A binder at this site on a nucleotide-binding universal stress protein of the UspA family, from Alphaproteobacteria, faced an awkward mix of chemistry. Along one target helix, small alanines offered little to grip, while nearby acidic side chains would be costly to bury without polar partners. Beside the helix ran a strand with both hydrophobic side chains and polar backbone groups to accommodate.

Target sequence: MYKNILVPVAPDHGAVIGNSMKAARALLAPGGTITVLTVIEAIPSYISQYLPQDQQDRNVAETEAQLAAEFAGQDGVGVLVKVGHAAQTILDVAEEAGHDCVVIASHRPGLQDYFLGSTAARVVRHAQCGVHVLR

Starting nanobody: QVQLVESGGGLVQAGGSLRLSCAASGSIFDSYIMGWYRQAPGKQRELVAAITSLGFPVYADSVKGRFTLSRDNAKNTVYLQMNSLKPEDTAVYYCNVNGYGSYWGQGTQVTVSS

Backbone model:
Amino acid sequence: MYKNILVPVAPDHGAVIGNSMKAARALLAPGGTITVLTVIEAIPSYISQYLPQDQQDRNVAETEAQLAAEFAGQDGVGVLVKVGHAAQTILDVAEEAGHDCVVIASHRPGLQDYFLGSTAARVVRHAQCGVHVLR
Amino acid sequence: QVQLVESGGGLVQAGGSLRLSCAASGSIFDSYIMGWYRQAPGKQRELVAAITSLGFPVYADSVKGRFTLSRDNAKNTVYLQMNSLKPEDTAVYYCNVNGYGSYWGQGTQVTVSS
């Protein structure tokens, strides 16, 4: 089906990632790859002045290590951590790396189920590839 | 595609040392995590050591102080210096590169005799 699937996840993804990965594996062609992407929002400058200079880099590194270990037993699953605005970063990564599908949750867990979250809505509207929205 | 070439495994007496190397080639990512996992017979594959995309090393508790991971960015190569080896370090050691995809070497056997 798809050869290069992008699965954006929140940093505190919990059980939601399990459903997204299940859907991605069902859509994945033999020999295809899945990239799990976490987007970390940049620390605003008015806050960063109170933090160690390398704090954002440390946040990225810690998240990378955690995700890599979490998915190490799963063949064909890579991890990627980026800093930026969630929807735009997902769109940029999908285009730059040639992802042919994005599997994205429609909302954050525990919120109103009938509303499409702003990240998912923006990705659906602007993606140049397939988008699979989990509801 | 990323190709991984592992070397440096073998048989060693307890207390001895080995140095593993893994060279990555092919379509190299701009940003990637590279390191070592190991799998003993009947056990699940476990992290040994990895260098994150920003150069921060991470070690399993069982190897801290005995193993040192280093990276030569010019050669896309990581080295695992294993000192004070114990019989429980006996395993197949796998190199891994992780980023936009995940790629594994074929593994190299490390055997530590008592």

All structures and outcomes here came from computational prediction, and real binding may differ. Residues are numbered sequentially along each chain, without an antibody numbering scheme. Each trial altered the incumbent, the best design up to that point, and residues belong to the nanobody unless assigned to the target.

## Trial 1: T52L/L54Y/F56H

Three replacements altered CDR2, the second of the nanobody's three binding loops. The starting design had no reliable placement on the target, so the old residues had no known partners. Predicted affinity was lower. The placement remained uncertain, leaving no structural explanation.

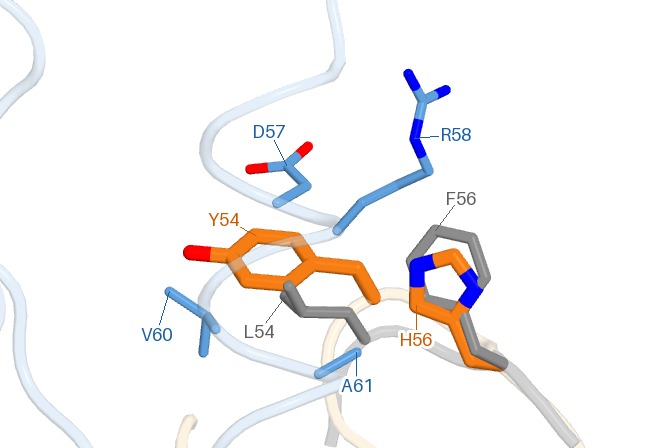
L54Y and F56H are shown with target D57, R58, V60 and A61, with old side chains gray, new ones orange and target residues blue. The close-ups each come from a single predicted structure, whose polar contacts are dashed; the text counts only contacts that most of the models share.

## Trial 2: S53F

A small CDR2 serine, with no assignable contacts, became a bulky phenylalanine. This lowered predicted affinity. Either the added bulk or the missing hydroxyl could have mattered, but no dependable pose emerged to distinguish them.

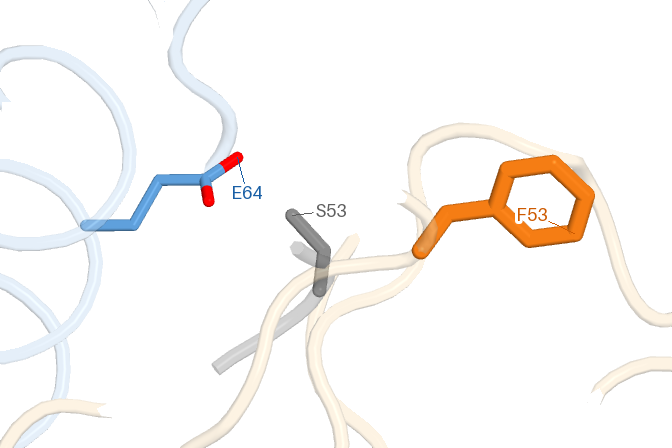
S53F is shown with target E64.

## Trial 3: G99R/Y100R/S102D

Three charges entered CDR3, at positions whose partners were unknown. The variant had lower predicted affinity. It too lacked a settled pose, and no single replacement could be blamed.

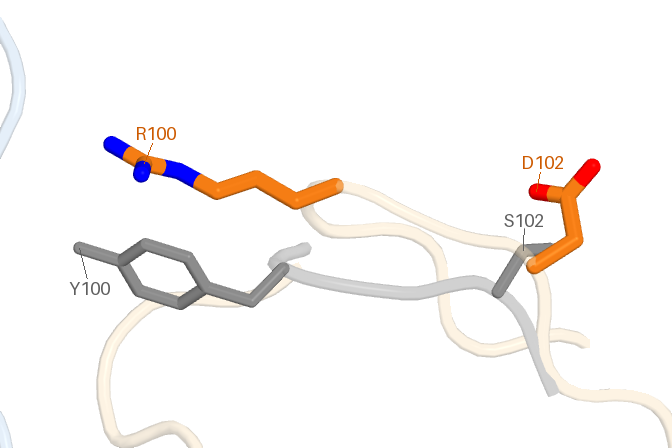
Y100R and S102D appear with the old binder laid onto the new pose and no target residue close enough to draw.

## Trial 4: Y100P

Proline replaced the CDR3 tyrosine, which had no established contacts. Predicted affinity came out lower, with docking still unresolved. Proline removes both the aromatic ring and the backbone NH, and either loss might have been costly.

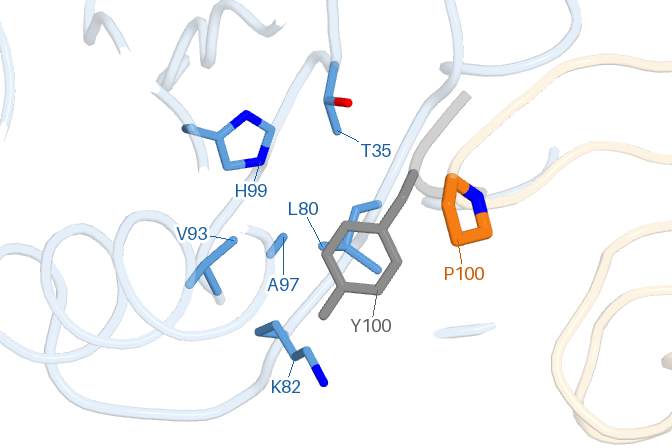
Y100P is shown with target T35, L80, K82, V93, A97 and H99.

## Trial 5: F56V

In CDR2, a phenylalanine without defined partners shrank to valine. Predicted affinity was essentially unchanged. Since neither version docked convincingly, this said little about the position.

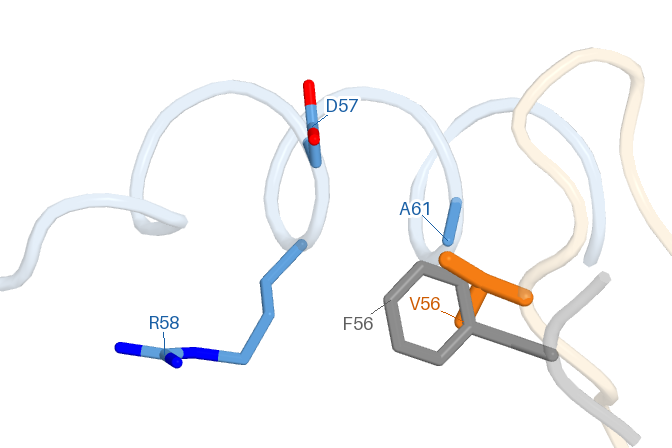
F56V is shown with target D57, R58 and A61.

## Trial 6: N98D

N98 in CDR3, also without known contacts, traded its amide for a carboxylate. Lower predicted affinity followed, again without a trustworthy pose. Aspartate keeps the shape of asparagine, so the new charge or the lost hydrogen-bond donor may have been responsible.

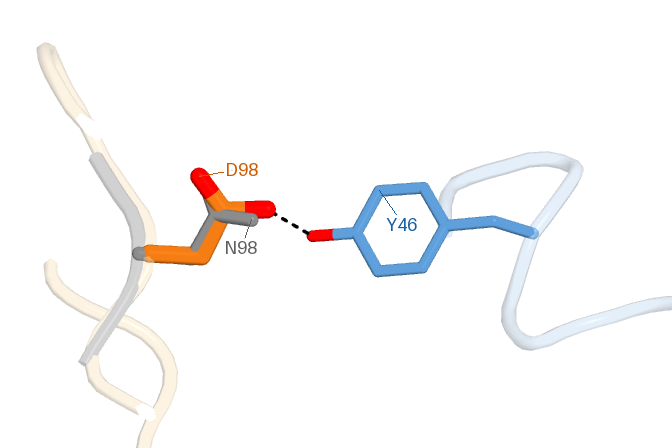
N98D appears with target Y46, the old binder laid onto the new pose.

## Trial 7: I33F

An isoleucine in CDR1, with no identifiable partners, became phenylalanine. Predicted affinity was much higher, and this variant became the incumbent.

The nanobody now had a well-defined pose, with F33 against target E64, A65 and A68. Alanines leave room on a helix surface, and a broad ring probably covered this shallow patch better than a branched side chain had. CDR2 lay along the same helix, while CDR3 reached the target strand around V79.

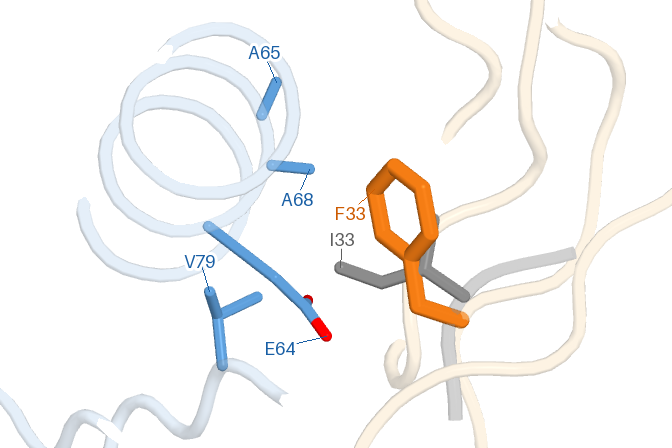
I33F is shown with target E64, A65, A68 and V79.

## Trial 8: L54F/F56M/G99Y

L54 had rested on target D57 and V60, and F56 on target D57, R58 and A61. G99 had only grazed target T35 and the strand from G78 to L80. With all three replaced, predicted affinity was far lower.

F54 kept the same partners, M56 lost target D57, and Y99 merely brushed target L80. Despite some new contacts elsewhere, Y100 lost its packing on target L80 and its backbone hydrogen bond to target T35. A large side chain at 99 may have displaced CDR3, although this was not tested alone.

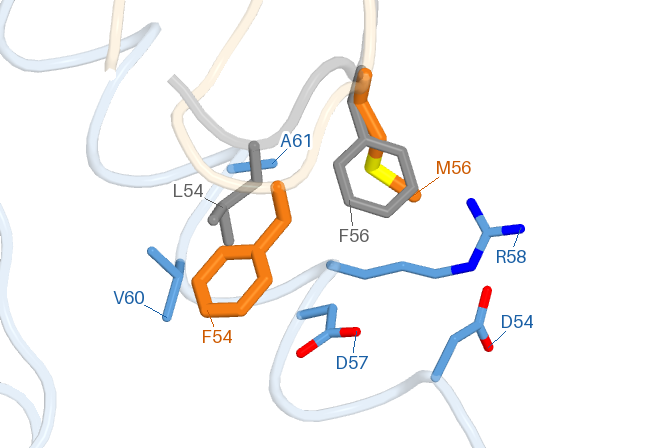
F56M and L54F are shown with target D54, D57, R58, V60 and A61.

## Trial 9: G101R

Arginine replaced a CDR3 glycine that had lightly touched target G78. Predicted affinity stayed about level, and the incumbent was kept. R101 found no lasting partner, suggesting that the position had room for a long side chain but gained little from it.

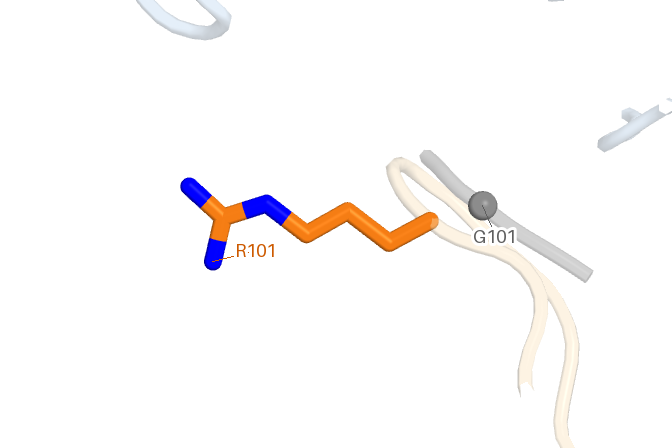
G101R is shown with no target residue close enough to draw.

## Trial 10: T52N/V58I/N98M

In CDR2, T52 had sat against target A61 and V58 against target A65. N98 had lain on target G78 and hydrogen-bonded to the backbone of target V79. The triple replacement gave much lower predicted affinity, and the defined pose disappeared. Methionine cannot reproduce the amide's hydrogen bond, but the CDR2 changes could also have spoiled the fit.

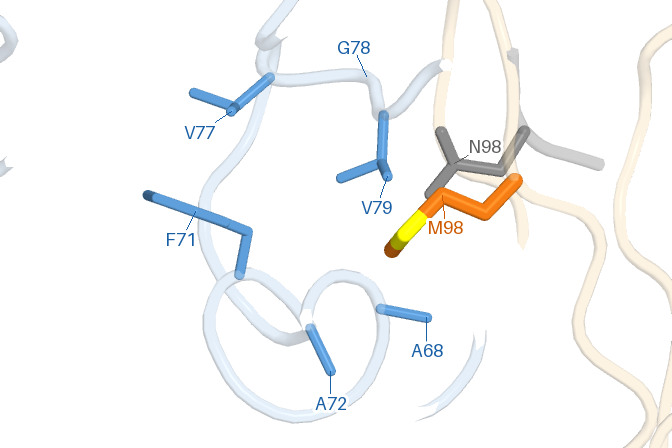
N98M is shown with target A68, F71, A72, V77, G78 and V79.

## Trial 11: T52I

Here T52, the neighbor of target A61, was replaced alone. Predicted affinity was far lower, and the model no longer placed the nanobody reliably. Isoleucine keeps threonine's branching but is larger and has no hydroxyl, so the position appeared to need a small size, some polarity, or both.

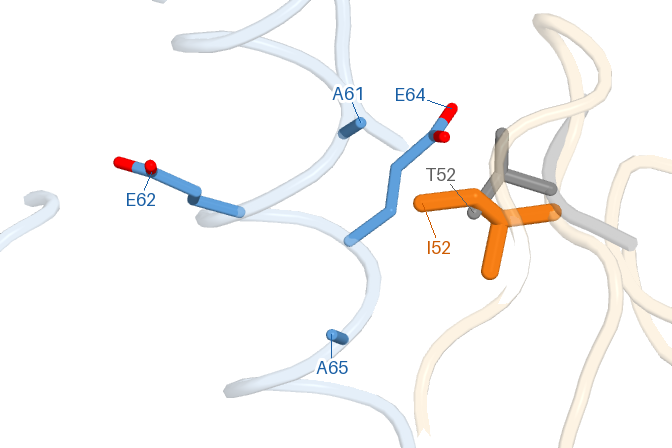
T52I is shown with target A61, E62, E64 and A65.

## Trial 12: F29R/T52E/F56Y

F29 in CDR1 had made no consistent contact, whereas T52 had touched target A61 and F56 had covered target D57, R58 and A61. The result was a much lower predicted affinity, with no dependable pose. A glutamate at 52 could have been too long, or repelled by the acidic helix, though its effect was not separated from the others.

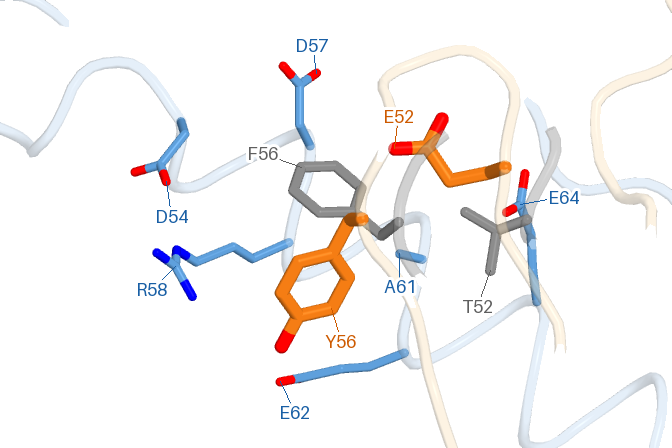
F56Y and T52E are shown with target D54, D57, R58, A61, E62 and E64.

## Trial 13: S31D

S31 in CDR1, which had no regular target partner, became aspartate. This left predicted affinity far lower and the pose uncertain. The contacts did not explain it, although repulsion by the target's acids or an altered loop shape was possible.

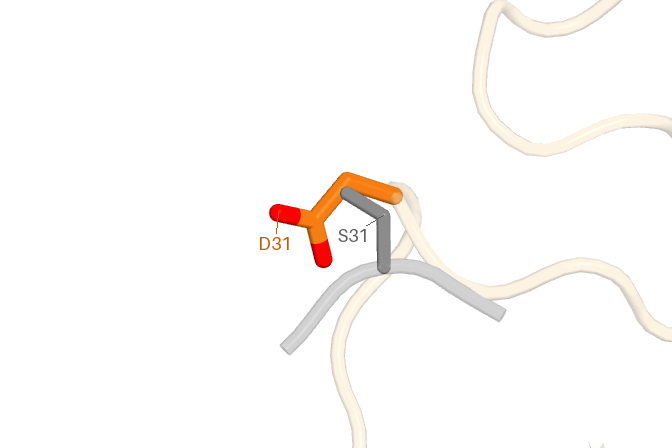
S31D is shown with no target residue near enough to draw.

## Trial 14: F56V

This replacement returned in the I33F background, where F56 spanned target D57, R58 and A61. Predicted affinity was lower than the incumbent's.

V56 reached only target A61. Framework residues R45 and L47 also lost contacts near the helix end, and Y100 lost its bond to target T35. Unlike in trial 5, there was a defined interface to disturb, and the smaller side chain probably loosened it.

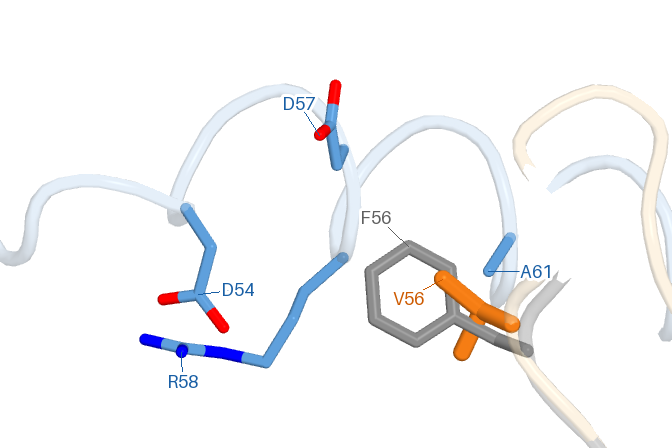
F56V is shown with target D54, D57, R58 and A61.

## Trial 15: L54K/F56V/G101R

L54 had contacted target D57 and V60, F56 had covered target D57, R58 and A61, and G101 had skimmed target G78. Together the replacements gave higher predicted affinity, and all three passed into the new incumbent.

K54 kept leucine's partners and added a salt bridge to target D57, as lysine's hydrocarbon stem and charged tip allow. V56 touched target A61, and R101 grazed target T33. Elsewhere, Y37 and N98 gained hydrogen bonds to the target backbone, while R45 lost one. Neither F56V nor G101R had helped alone, making L54K the likeliest contributor, but the combination may have been necessary.

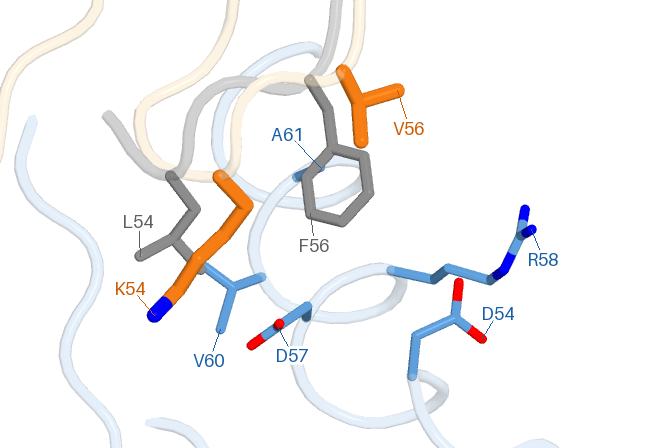
L54K and F56V are shown with target D54, D57, R58, V60 and A61.

## Trial 16: T52I/S53D/G99T

T52 had lain against target A61, and S53 had hydrogen-bonded to target E64 through both backbone and side chain. G99 had formed a backbone-to-backbone bond with target V79. Predicted affinity for this variant was much lower.

The nanobody adopted a different pose, with I52 on target Y50 and L51, D53 forming a salt bridge to target R58, and T99 without a steady partner. Aspartate would probably have repelled target E64 in the old pose, and T52I had already been damaging alone.

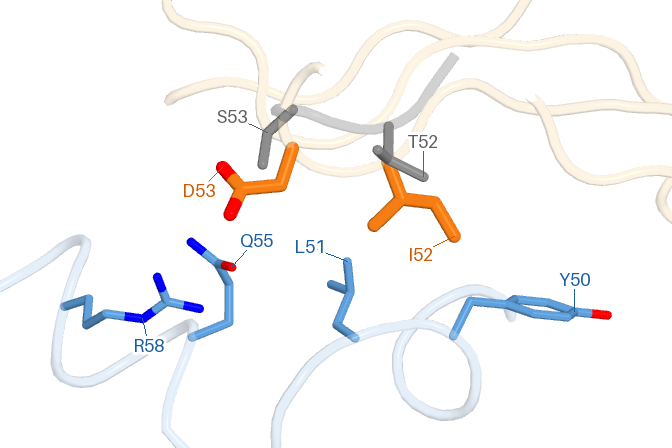
T52I and S53D appear with target Y50, L51, Q55 and R58, the old binder laid onto the new pose.

## Trial 17: P57I

Isoleucine replaced a CDR2 proline that had no persistent target contact. Predicted affinity was higher, and the variant became the incumbent.

I57 made no steady contact either. R45 regained its bond to the backbone of target A72, while Y37 lost contacts and K54 lost its salt bridge. These shifts did not clearly explain the gain, though removing proline may have let CDR2 settle more comfortably.

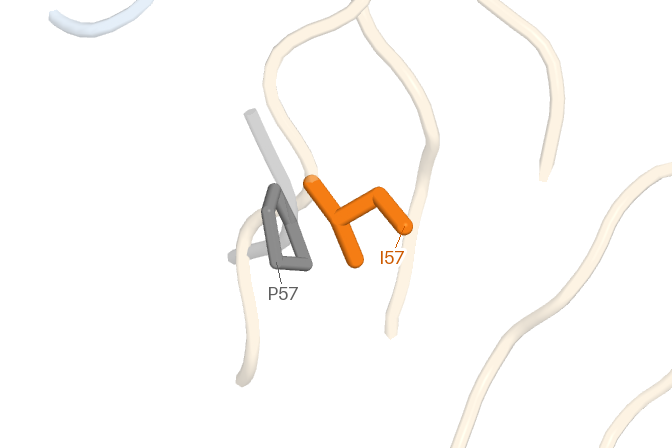
P57I is shown with no target residue close enough to draw.

## Trial 18: I28K

I28 in CDR1, which had no stable target contact, became lysine. The replacement brought lower predicted affinity.

K28 also found no partner. The K54 salt bridge returned, but N98 and G99 lost their hydrogen bonds to target V79, and N98 left target G78. The effect was presumably indirect, and it suggested that the strand contacts mattered more than the salt bridge.

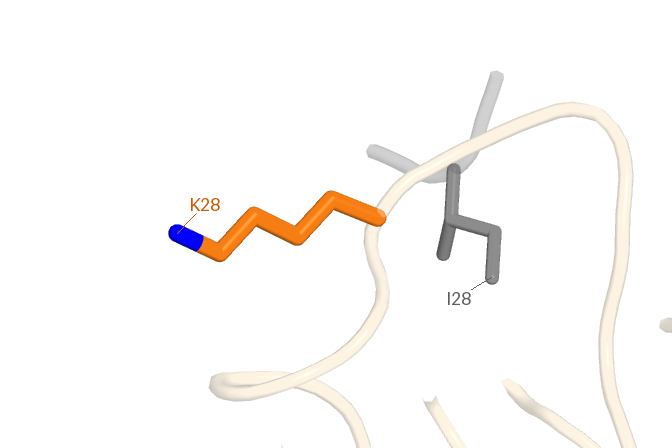
I28K appears with the old binder laid onto the new pose and no target residue close enough to draw.

## The resulting design

The best design came from trial 17 and carried I33F/L54K/F56V/P57I/G101R. Its interface was confidently modelled, and its predicted affinity was far higher than at the start.

Final nanobody: QVQLVESGGGLVQAGGSLRLSCAASGSIFDSYFMGWYRQAPGKQRELVAAITSKGVIVYADSVKGRFTLSRDNAKNTVYLQMNSLKPEDTAVYYCNVNGYRSYWGQGTQVTVSS

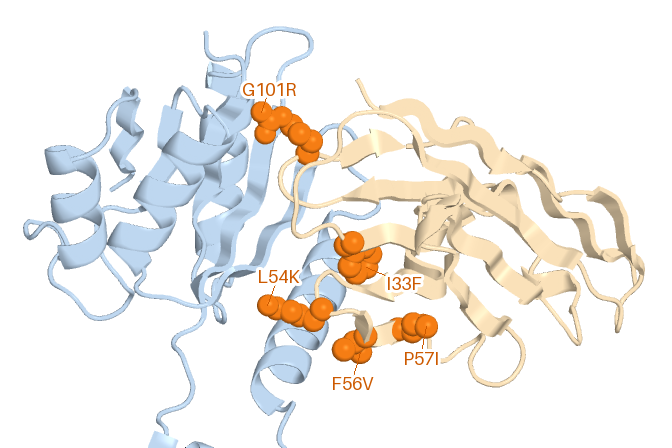
The final complex is shown with the target pale blue, the binder pale orange and side chains that differ from the start as orange spheres.

## What this target wanted

On the helix, the predictions favored an aromatic ring at 33, covering target E64 and A68, as the clearest single gain. They also favored keeping a small threonine at 52 against target A61 and a serine at 53 to hydrogen-bond with target E64. K54, V56 and V58 completed this face, although valine at 56 was favored only in combination and the K54 salt bridge proved dispensable. Isoleucine was preferred to proline at 57 without touching the target.

Along the strand, the predictions favored retaining asparagine at 98 and glycine at 99, both bonded to the backbone of target V79. Y100 illustrated the use of a ring with a polar tip, packing on target L80, V93 and A97 and hydrogen-bonding to target K82 and E96, while its backbone bonded to target T35. At the margins, F29 and R101 met target A97, Y37 and R45 met target A72, and R45 formed a salt bridge with target D75.

The predictions disfavored larger side chains at 52 and 53, aspartate at 31 or 98, proline at 100 and lysine at 28. Variants that enlarged position 99 also fared poorly, though always alongside other replacements. Overall, they favored a close fit to the helix with the strand's backbone hydrogen bonds preserved.